# Editing an antibody Fv against a cupin protein

The target was a cupin type-2 domain-containing protein, and the binder an antibody Fv. All structures and outcomes described here came from computation, and none was measured in an experiment.

Target sequence: MTEPKIFAHAGQGAWTLTPDGNRRRVLLSTDELMMVEFGFDKGGVGALHSHPHVQASYVAEGRFEVTIDGRTEIVETGGSFIVPSGLVHGVKALEAGRLVDSFTPHRADFLA

Starting design: VH: EVQLVQSGAEVKKPGESLKISCKGSGYTFTDDLIGWVRQMPGKGLEWMGIISPLLLKARYSPSFQGQVTISADKSITTAYLQWSSLKASDTAMYYCARDKTSDEMQAYDLWGQGTLVTVSS VL: DIVMTQTPLSSPVTLGQPASISCRSSQSLDLVSDKIFLSWLQQRPGQPPRLLIYEASNRFSGVPDRFSGSGAGTDFTLKISRVEAEDVGVYYCMQELATPHTFGGGTKVEIK

Structure prediction before any mutation:
């Protein structure tokens, strides 16, 4: 396991600015599974998009308006949602917040 | 050259099975999804379903669920549409199309040439 | 299912004159107010469909600038500023906000 990191401690890792003005950092990754933290200011938008990866998301902090496959629900701290492969989804941060997203397989585009 | 190339026209009888193909080339096949679209003679476009070649998971329109099988073989960059028992009402043109899933664009931006399936006694 | 309703069914147009095609969705397509997954396709006689406009108003590469898309919410329009002989065919709107992805019924553009 000398190549893949298996522990990520609080405050470690550099933030990458996303195109929509939010922040992300890859916490852990193997080929099969990736965990990513996203940070949002109040009113921040994760634009509607899709990807072939399955995404499971946990609201670590905040209130999010979550749209998946044309349905919208509010998910708060401690809540979660899952996006099956290929479904269009997006989020709007109703408060400053953080999502912890897991992807299977890993998002190779986040490692470049 | 970025393209989707479909298998050739088919003439079949009711009750026969059929598997038609859609081969992608010139791009990373697992980056995007492949949708299948039916066009009956003289009619509009109908979305049949879509597959993720990365996860080999298909999703179907309710109208086609249980009627067809959508599959892919990513090692040869090919998606498939399959019937176990054709009906005369399956006579149509069938298109595959790439559903592009990049941050810059989300659309069916690349279409195969179509496969004409004729089912008659 | 999101129902897409196109009007008119047929649009006979004098060569060099404008054409306008309307598409209405059964629910709003701009839920997050960020991206609108509404596309316009052209199908010339005997040919497969091709993408003209994506995300309601973006012209796809290689599409002449006489084609333009507009709209938001539930109402969308494709305009051809000066119809040419090569524009004869059937035009479809489609949405990708929700599965099943759905098409409008088509609008036949023809020279009168």
């Amino acid at each position: 396991m000398t190549e893949p990191k298996i522990f990520a401690h609080a405050g470690q890792g550099a933030w990458t600015l996303t195109p929509d003005g939010n922040r992300r950092r890859v916490l852990l990754s193997t080929d099969e599974l990736m965990m990513v933290e996203f940070g949002f200011d109040k009113g921040g938008v994760g634009a509607l998009h899709s990807h072939p990866h399955v995404q499971a998301s946990y609201v670590a902090e905040g209130r999010f308006e979550v749209t998946i496959d044309g349905r919208t629900e509010i998910v708060e701290t401690g809540g979660s949602f899952i996006v099956p492969s290929g479904l269009v989804h997006g989020v709007k941060a109703l408060e400053a917040g953080r999502l912890v997203d897991s992807f299977t397989p890993h998002r190779a585009d986040f490692l470049a | 050259e970025v393209q989707l190339v479909q298998s050739g026209a088919e003439v079949k009888k009711p009750g026969e099975s059929l598997k038609i193909s859609c081969k992608g080339s010139g791009y990373t096949f697992t980056d995007d999804l492949i949708g299948w679209v039916r066009q009956m003679p003289g009619k509009g476009l109908e979305w049949m379903g879509i597959i993720s070649p990365l996860l080999l998971k298909a999703r179907y329109s309710p109208s086609f669920q249980g009627q067809v099988t959508i599959s892919a073989d990513k090692s040869i960059t090919t998606a498939y549409l399959q019937w176990s028992s054709l009906k005369a009402s399956d006579t149509a043109m069938y298109y595959c199309a790439r559903d592009k899933t990049s941050d810059e664009m989300q659309a069916y931006d690349l279409w195969g040439q179509g496969t004409l399936v004729t089912v008659s006694s | 299912d999101i129902v897409m309703t196109q009007t008119p069914l047929s649009s006979p147009v004098t060569l060099g004159q404008p054409a306008s095609i309307s598409c209405r969705s059964s629910q709003s397509l701009d839920l997050v107010s960020d991206k609108i997954f509404l596309s316009w396709l052209q199908q010339r006689p005997g040919q497969p469909p091709r993408l003209l406009i994506y995300e309601a108003s973006n012209r796809f590469s290689g599409v002449p600038d006489r084609f333009s898309g507009s709209g938001a919410g539930t109402d969308f329009t494709l305009k051809i500023s000066r119809v040419e002989a090569e524009d004869v065919g059937v035009y479809y709107c489609m949405q990708e906000l929700a599965t099943p992805h759905t098409f409008g019924g088509g609008t036949k553009v023809e020279i009168k």

Binder residues are marked HC (heavy chain) or LC (light chain), and unmarked residues belong to the target. Numbering runs sequentially along each chain.

The starting design sat mostly on target loops. HC L54 and HC L55 covered a patch formed by P52, H53, V54 and P105. HC S52 and HC R59 hydrogen-bonded to S85, HC L33 rested on G86, and HC Q106 bonded to S50. Alongside, LC V32 and LC F37 packed around L48, while LC T99 held D69 through both backbone and side chain. This design was the first lead, and each step edited the current lead.

## Step 1: HC D31Y, HC T101L, LC T99K

HC D31 grazed P52, HC T101 brushed S50 through P52, and LC T99 bonded to D69. Replacing all three brought a large predicted loss. No reliable pose emerged, so the cause was unclear, though lysine may be too long to reproduce threonine's close hydrogen bond, despite its complementary charge.

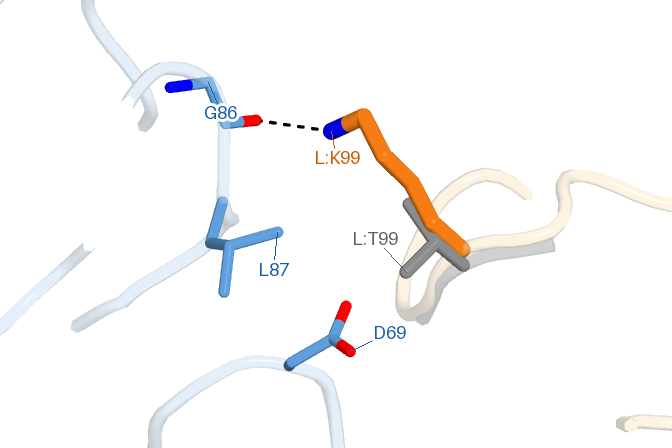
LC T99K beside target D69, G86 and L87, with the old side chain gray, the new one orange and target residues blue. The close-ups each come from a single predicted structure, whose polar contacts are dashed; a bond that most other predictions lack is treated as absent in the text.

## Step 2: HC T101S, LC L97H

HC T101 lay loosely by S50, and LC L97 packed against G70. Predicted binding was essentially unchanged, and the current lead stayed. The serine hydrogen-bonded to the backbone and side chain of S50, but the histidine only skimmed the target and LC L31 came off G70. New polar bonds may have offset lost packing.

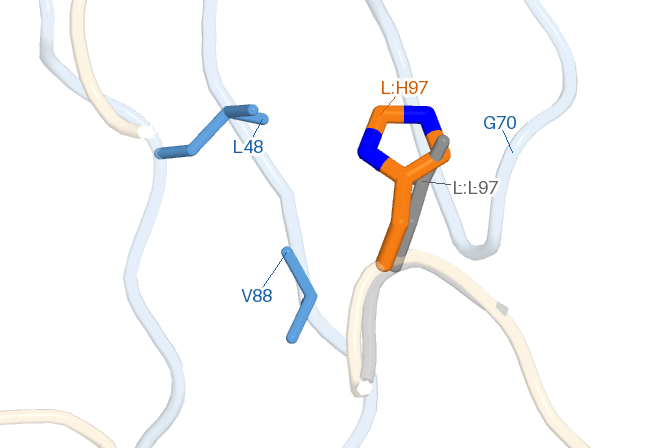
LC L97H near target L48, G70 and V88.

## Step 3: LC F37Y, LC L97S

LC F37 lay across L48, H49 and V88, with LC L97 nearby on G70. The modelled interaction got weaker, and both edits were dropped. Tyrosine kept L48 and V88 and added a bond to the L48 backbone, but packing on H49 and G70 fell away. Serine was perhaps too small to replace leucine's nonpolar surface.

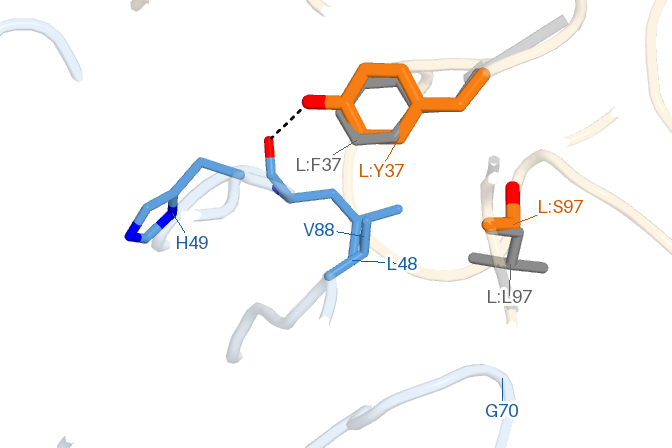
LC F37Y and LC L97S with target L48, H49, G70 and V88.

## Step 4: HC T101V, LC D34S

HC T101 made only glancing contact with S50 through P52, and LC D34 had no consistent partner. The variant was predicted to bind about as well as the current lead and was not kept. Valine settled on S50, the serine stayed free, and LC F37 left H49. The threonine hydroxyl apparently contributed little.

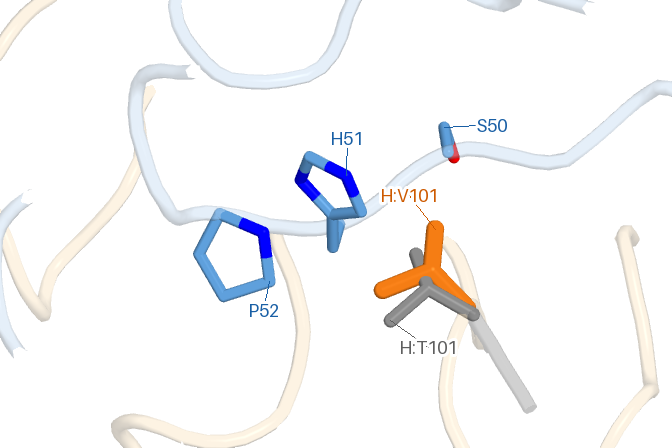
HC T101V beside target S50, H51 and P52.

## Step 5: HC L33I, LC V32L, LC E96A

HC L33 rested on G86, LC V32 covered L48 and T67, and LC E96 grazed V88. The modelled interaction held steady, leaving the current lead in place. Isoleucine added P52, leucine extended to E65, G90 and V91, and alanine still only grazed V88. The contacts did not explain why this broader coverage earned nothing.

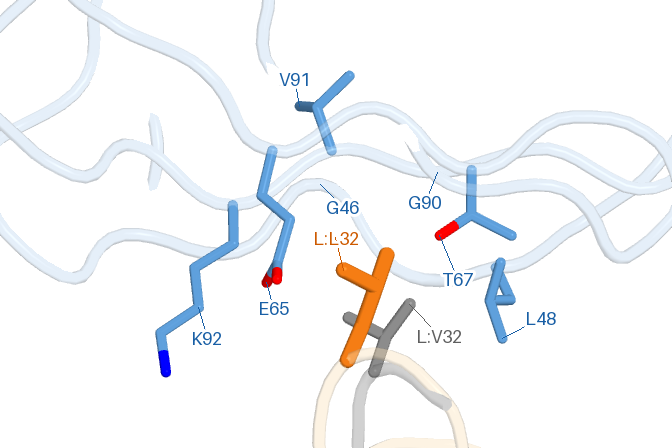
LC V32L among target L48, E65, T67, G90 and V91.

## Step 6: LC V32K, LC L97I

LC V32 packed on L48 and T67, and LC L97 on G70. There was neither a predicted gain nor a loss, and the edits were set aside. Lysine found no stable partner and isoleucine touched only lightly. New packing by LC S33 on L48 and HC T101 on S50 may have compensated.

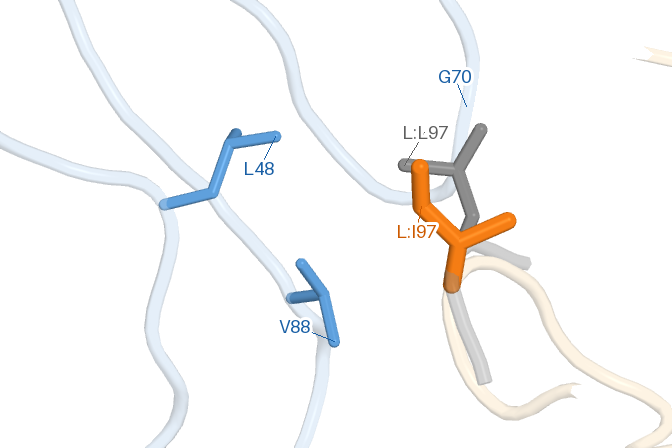
LC L97I near target L48, G70 and V88.

## Step 7: HC S52G, HC L54M, LC T99R

HC S52 bonded to S85, HC L54 covered P52, H53 and P105, and LC T99 held D69. This variant was expected to be a far weaker binder and was discarded. It could not be placed with confidence. Removing two hydrogen-bonding hydroxyls at once was a plausible cause, although no edit was isolated.

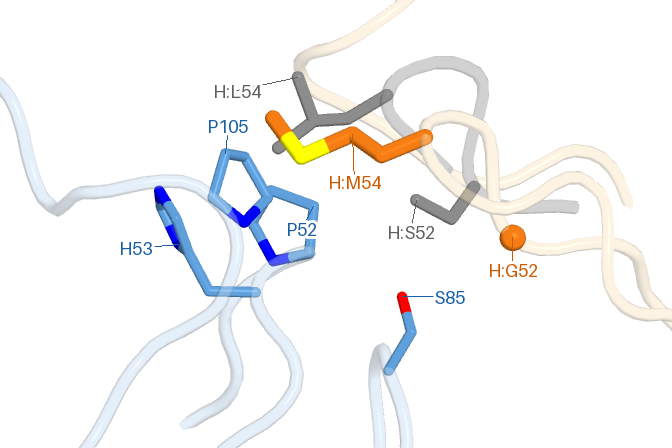
HC L54M and HC S52G with target P52, H53, S85 and P105.

## Step 8: HC S52R, LC F37R, LC L97T

HC S52 engaged S85, LC F37 covered L48, H49 and V88, and LC L97 met G70. The result was a large predicted loss, so the current lead stood. Without a dependable pose I could only guess at the reason, but arginine may not fit where the small serine approached S85.

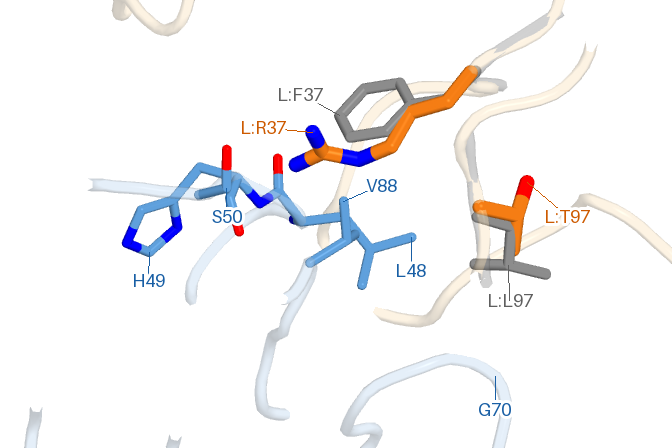
LC F37R and LC L97T, laid onto the earlier design's pose, with target L48, H49, G70 and V88.

## Step 9: HC L55W, LC D34S

HC L55 lay against H53, V54 and P105, while LC D34 had no regular contact. Predicted binding stayed about level, and neither edit was retained. Tryptophan bonded to the P52 backbone and spread over V54, S85, T104 and P105, but packing on H53 and H49 was lost. The patch seemed to accommodate a large ring without rewarding it.

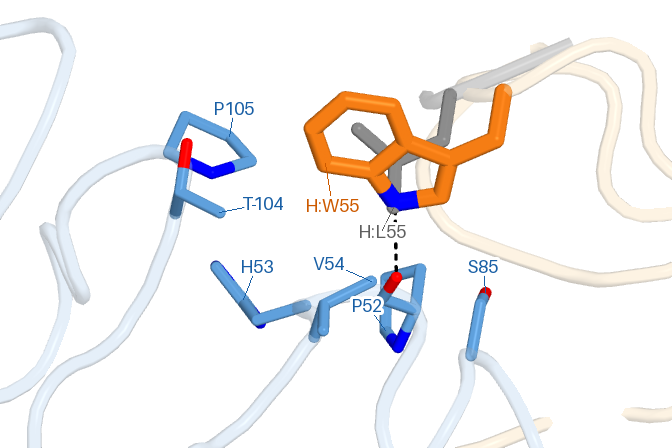
HC L55W against target P52, H53, V54, S85, T104 and P105.

## Step 10: HC S102F, LC L31P

HC S102 had no lasting contact, and LC L31 packed on G70. The modelled interaction got stronger, and this variant became the current lead. Phenylalanine lay along H51, P52 and H53 while its backbone bonded to that of S50, and HC T101 settled onto P52. The proline packed on L48. Burying an aromatic ring against histidine and proline rings probably helped, though the proline edit may also have contributed by stiffening its loop.

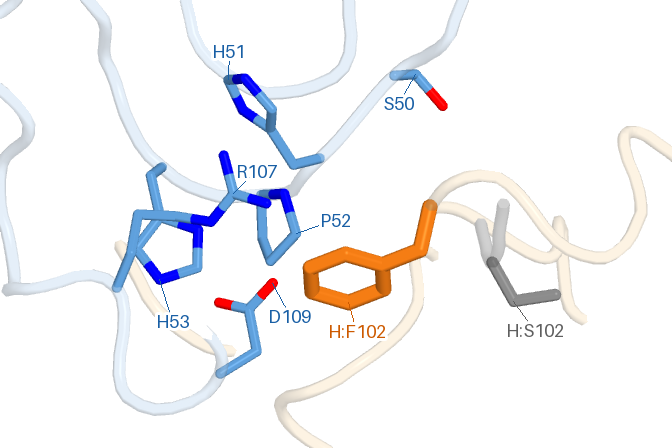
HC S102F with target S50, H51, P52, H53 and R107.

## Step 11: HC T30E, HC L54I, HC F102L

HC T30 brushed P52, HC L54 covered P52, H53 and P105, and HC F102 lay along H51 through H53. The variant was expected to be a comparable binder and was not adopted. Glutamate stayed peripheral and isoleucine lost H53. Leucine kept only P52 and the backbone bond to S50, suggesting that these mattered more than aromaticity itself.

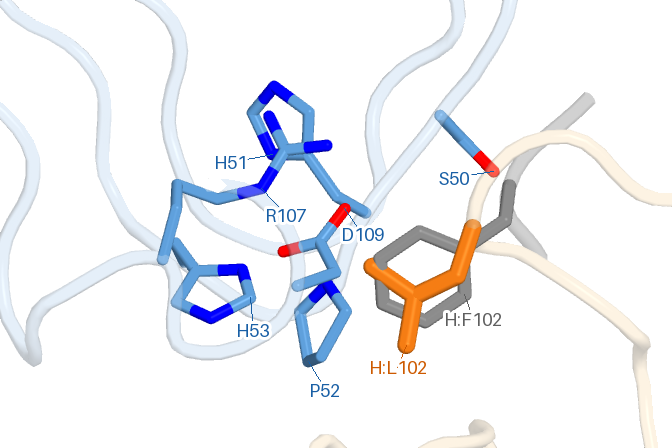
HC F102L beside target S50, H51, P52 and H53.

## Step 12: LC Q27S, LC T99Y

In the current lead, LC Q27 bonded to the G70 backbone and LC T99 to D69. The edited design was predicted to bind worse and was dropped. Serine lost contact, while tyrosine kept only its backbone bond to D69 and reached over to G86 and L87. HC L33 left G86 and HC S52 released S85, so the bulky ring may have crowded the heavy chain's contacts.

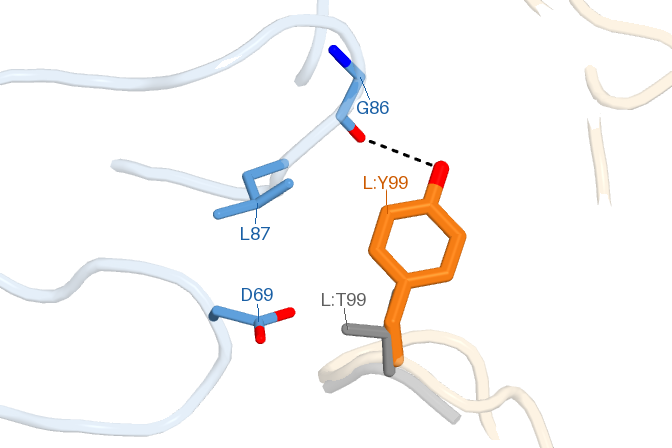
LC T99Y with target D69, G86 and L87.

## Step 13: HC L54R, HC R59G, HC F102V

HC L54 and HC F102 both packed on P52 and H53, and HC R59 bonded to the S85 backbone while leaning on L87. A large predicted loss followed, and the current lead was unchanged. No trustworthy pose was found. Putting charge against the prolines, removing the arginine side chain and shrinking the phenylalanine could each have contributed.

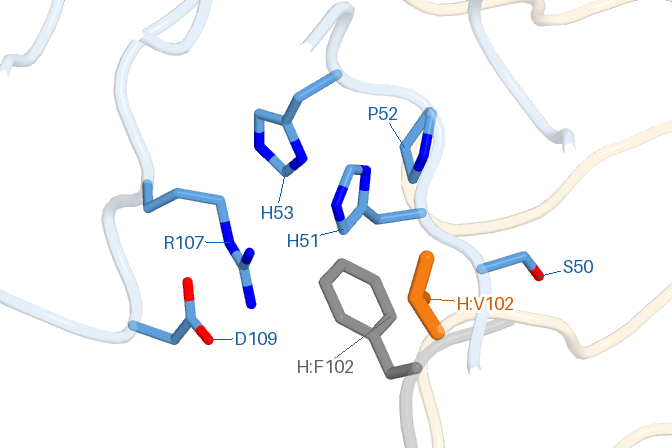
HC F102V near target S50, H51, P52 and H53.

## Step 14: HC T101M, LC V32H

HC T101 now packed on H51 and P52, and LC V32 on L48 and T67. This pair gave a predicted gain and was carried forward. Methionine spanned S50 through P52, and histidine kept L48 while reaching the strand at G90, V91 and K92. LC D34 gained a bond to the L48 backbone, although HC L33 left G86. Greater reach may have helped, but leucine's similar spread in step 5 had brought no benefit, so coverage alone seemed insufficient.

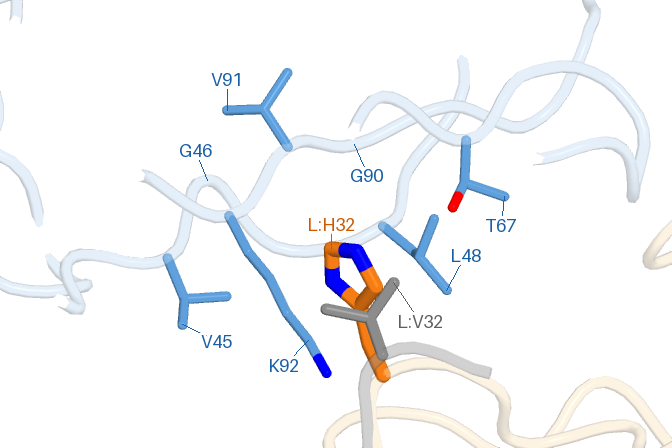
LC V32H among target L48, T67, G90, V91 and K92.

## Step 15: HC L55T, LC D34W

By now HC L55 only skimmed the patch around V54 and P105, whereas LC D34 packed on A47 and bonded to the L48 backbone. The modelled interaction got much weaker, and the edits were rejected. Threonine bonded to S85. Tryptophan kept A47 but lost the L48 bond, and LC H32 traded G90 through K92 for a bond to T67. Disturbance of this light-chain loop seemed the likelier cause, though the heavy-chain edit could not be excluded.

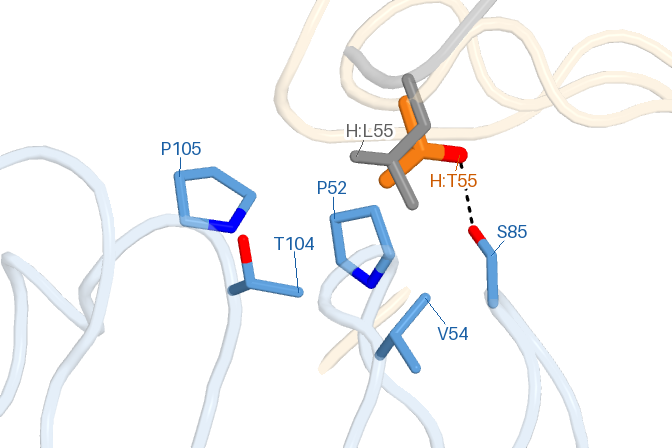
HC L55T with target P52, V54, S85, T104 and P105.

## Step 16: HC L33Q, LC K35R, LC F37R

HC L33 rested on P52, LC K35 grazed L48, and LC F37 covered L48 and V88. The variant was predicted to bind better and became the current lead. Glutamine packed on G86 and bonded to its backbone. LC R35 lay over A47 and L48 and bonded to the L48 backbone, while LC R37 kept L48. LC H32 gained a bond to T67, and HC Q106 lost its bond to S50.

Long polar side chains probably suited these loops because their stems can pack while their tips bind exposed backbone. LC F37R had also been part of step 8, so that predicted loss likely depended on its companion edits or on the earlier background.

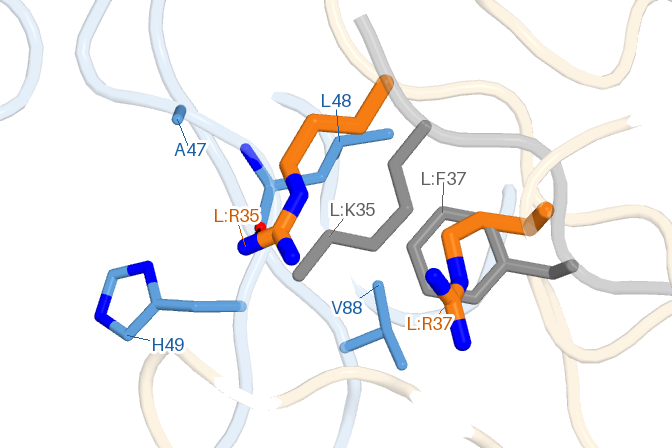
LC K35R and LC F37R beside target A47, L48, H49 and V88.

## Step 17: HC M101T, HC F102D, LC H32I

HC M101 and HC F102 together covered S50 through H53 and reached R107. LC H32 bonded to T67 and the E65 backbone while packing on G90 through K92. The result was expected to be a weaker binder and was not kept. Threonine retained only S50, aspartate disengaged, and isoleucine packed on V45, L48, G90 and K92 without histidine's bonds. A short, charged side chain probably suited the ring surfaces around P52 poorly, though all three edits gave something up.

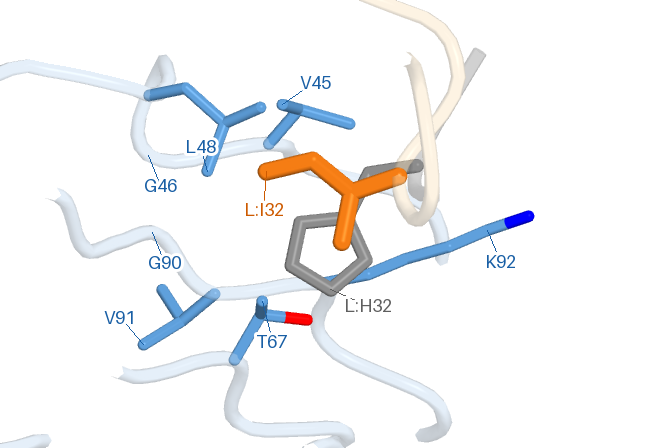
LC H32I among target V45, L48, T67, G90 and K92.

## What this target wants from a binder

The best design came from step 16 and was predicted to bind far better than the start, with a confidently modelled interface. It carried HC L33Q, HC T101M, HC S102F, LC L31P, LC V32H, LC K35R and LC F37R.

Final design: VH: EVQLVQSGAEVKKPGESLKISCKGSGYTFTDDQIGWVRQMPGKGLEWMGIISPLLLKARYSPSFQGQVTISADKSITTAYLQWSSLKASDTAMYYCARDKMFDEMQAYDLWGQGTLVTVSS VL: DIVMTQTPLSSPVTLGQPASISCRSSQSLDPHSDRIRLSWLQQRPGQPPRLLIYEASNRFSGVPDRFSGSGAGTDFTLKISRVEAEDVGVYYCMQELATPHTFGGGTKVEIK

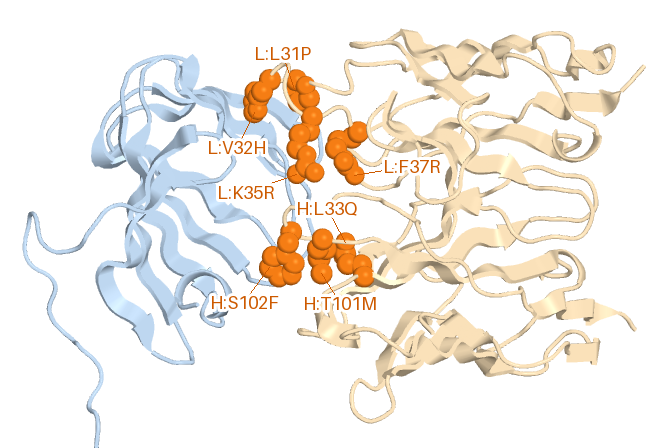
The whole final complex, with the target pale blue, the binder pale orange and side chains that differ from the start as orange spheres.

Because edits came in groups, preferences at single positions remained inferences. The predictions favored sizeable nonpolar side chains over the S50 to H53 loop: methionine at HC 101, and phenylalanine or perhaps leucine at HC 102, with its backbone bonded to S50. An aliphatic residue at HC 54 covered P52 and P105.

Elsewhere they favored side chains that both pack and hydrogen-bond: histidine at LC 32 between T67 and the G90 to K92 strand, aspartate at LC 34 and arginine at LC 35 on the L48 backbone, and glutamine at HC 33 on G86. LC P31 and LC R37 added packing on L48.

The predictions disfavored variants with tryptophan at LC 34, aspartate at HC 102 or a small polar residue at LC 97. Most consistently, they favored keeping LC T99 on D69, and HC S52 and HC R59 on S85, since every variant that replaced one of these was predicted to bind worse.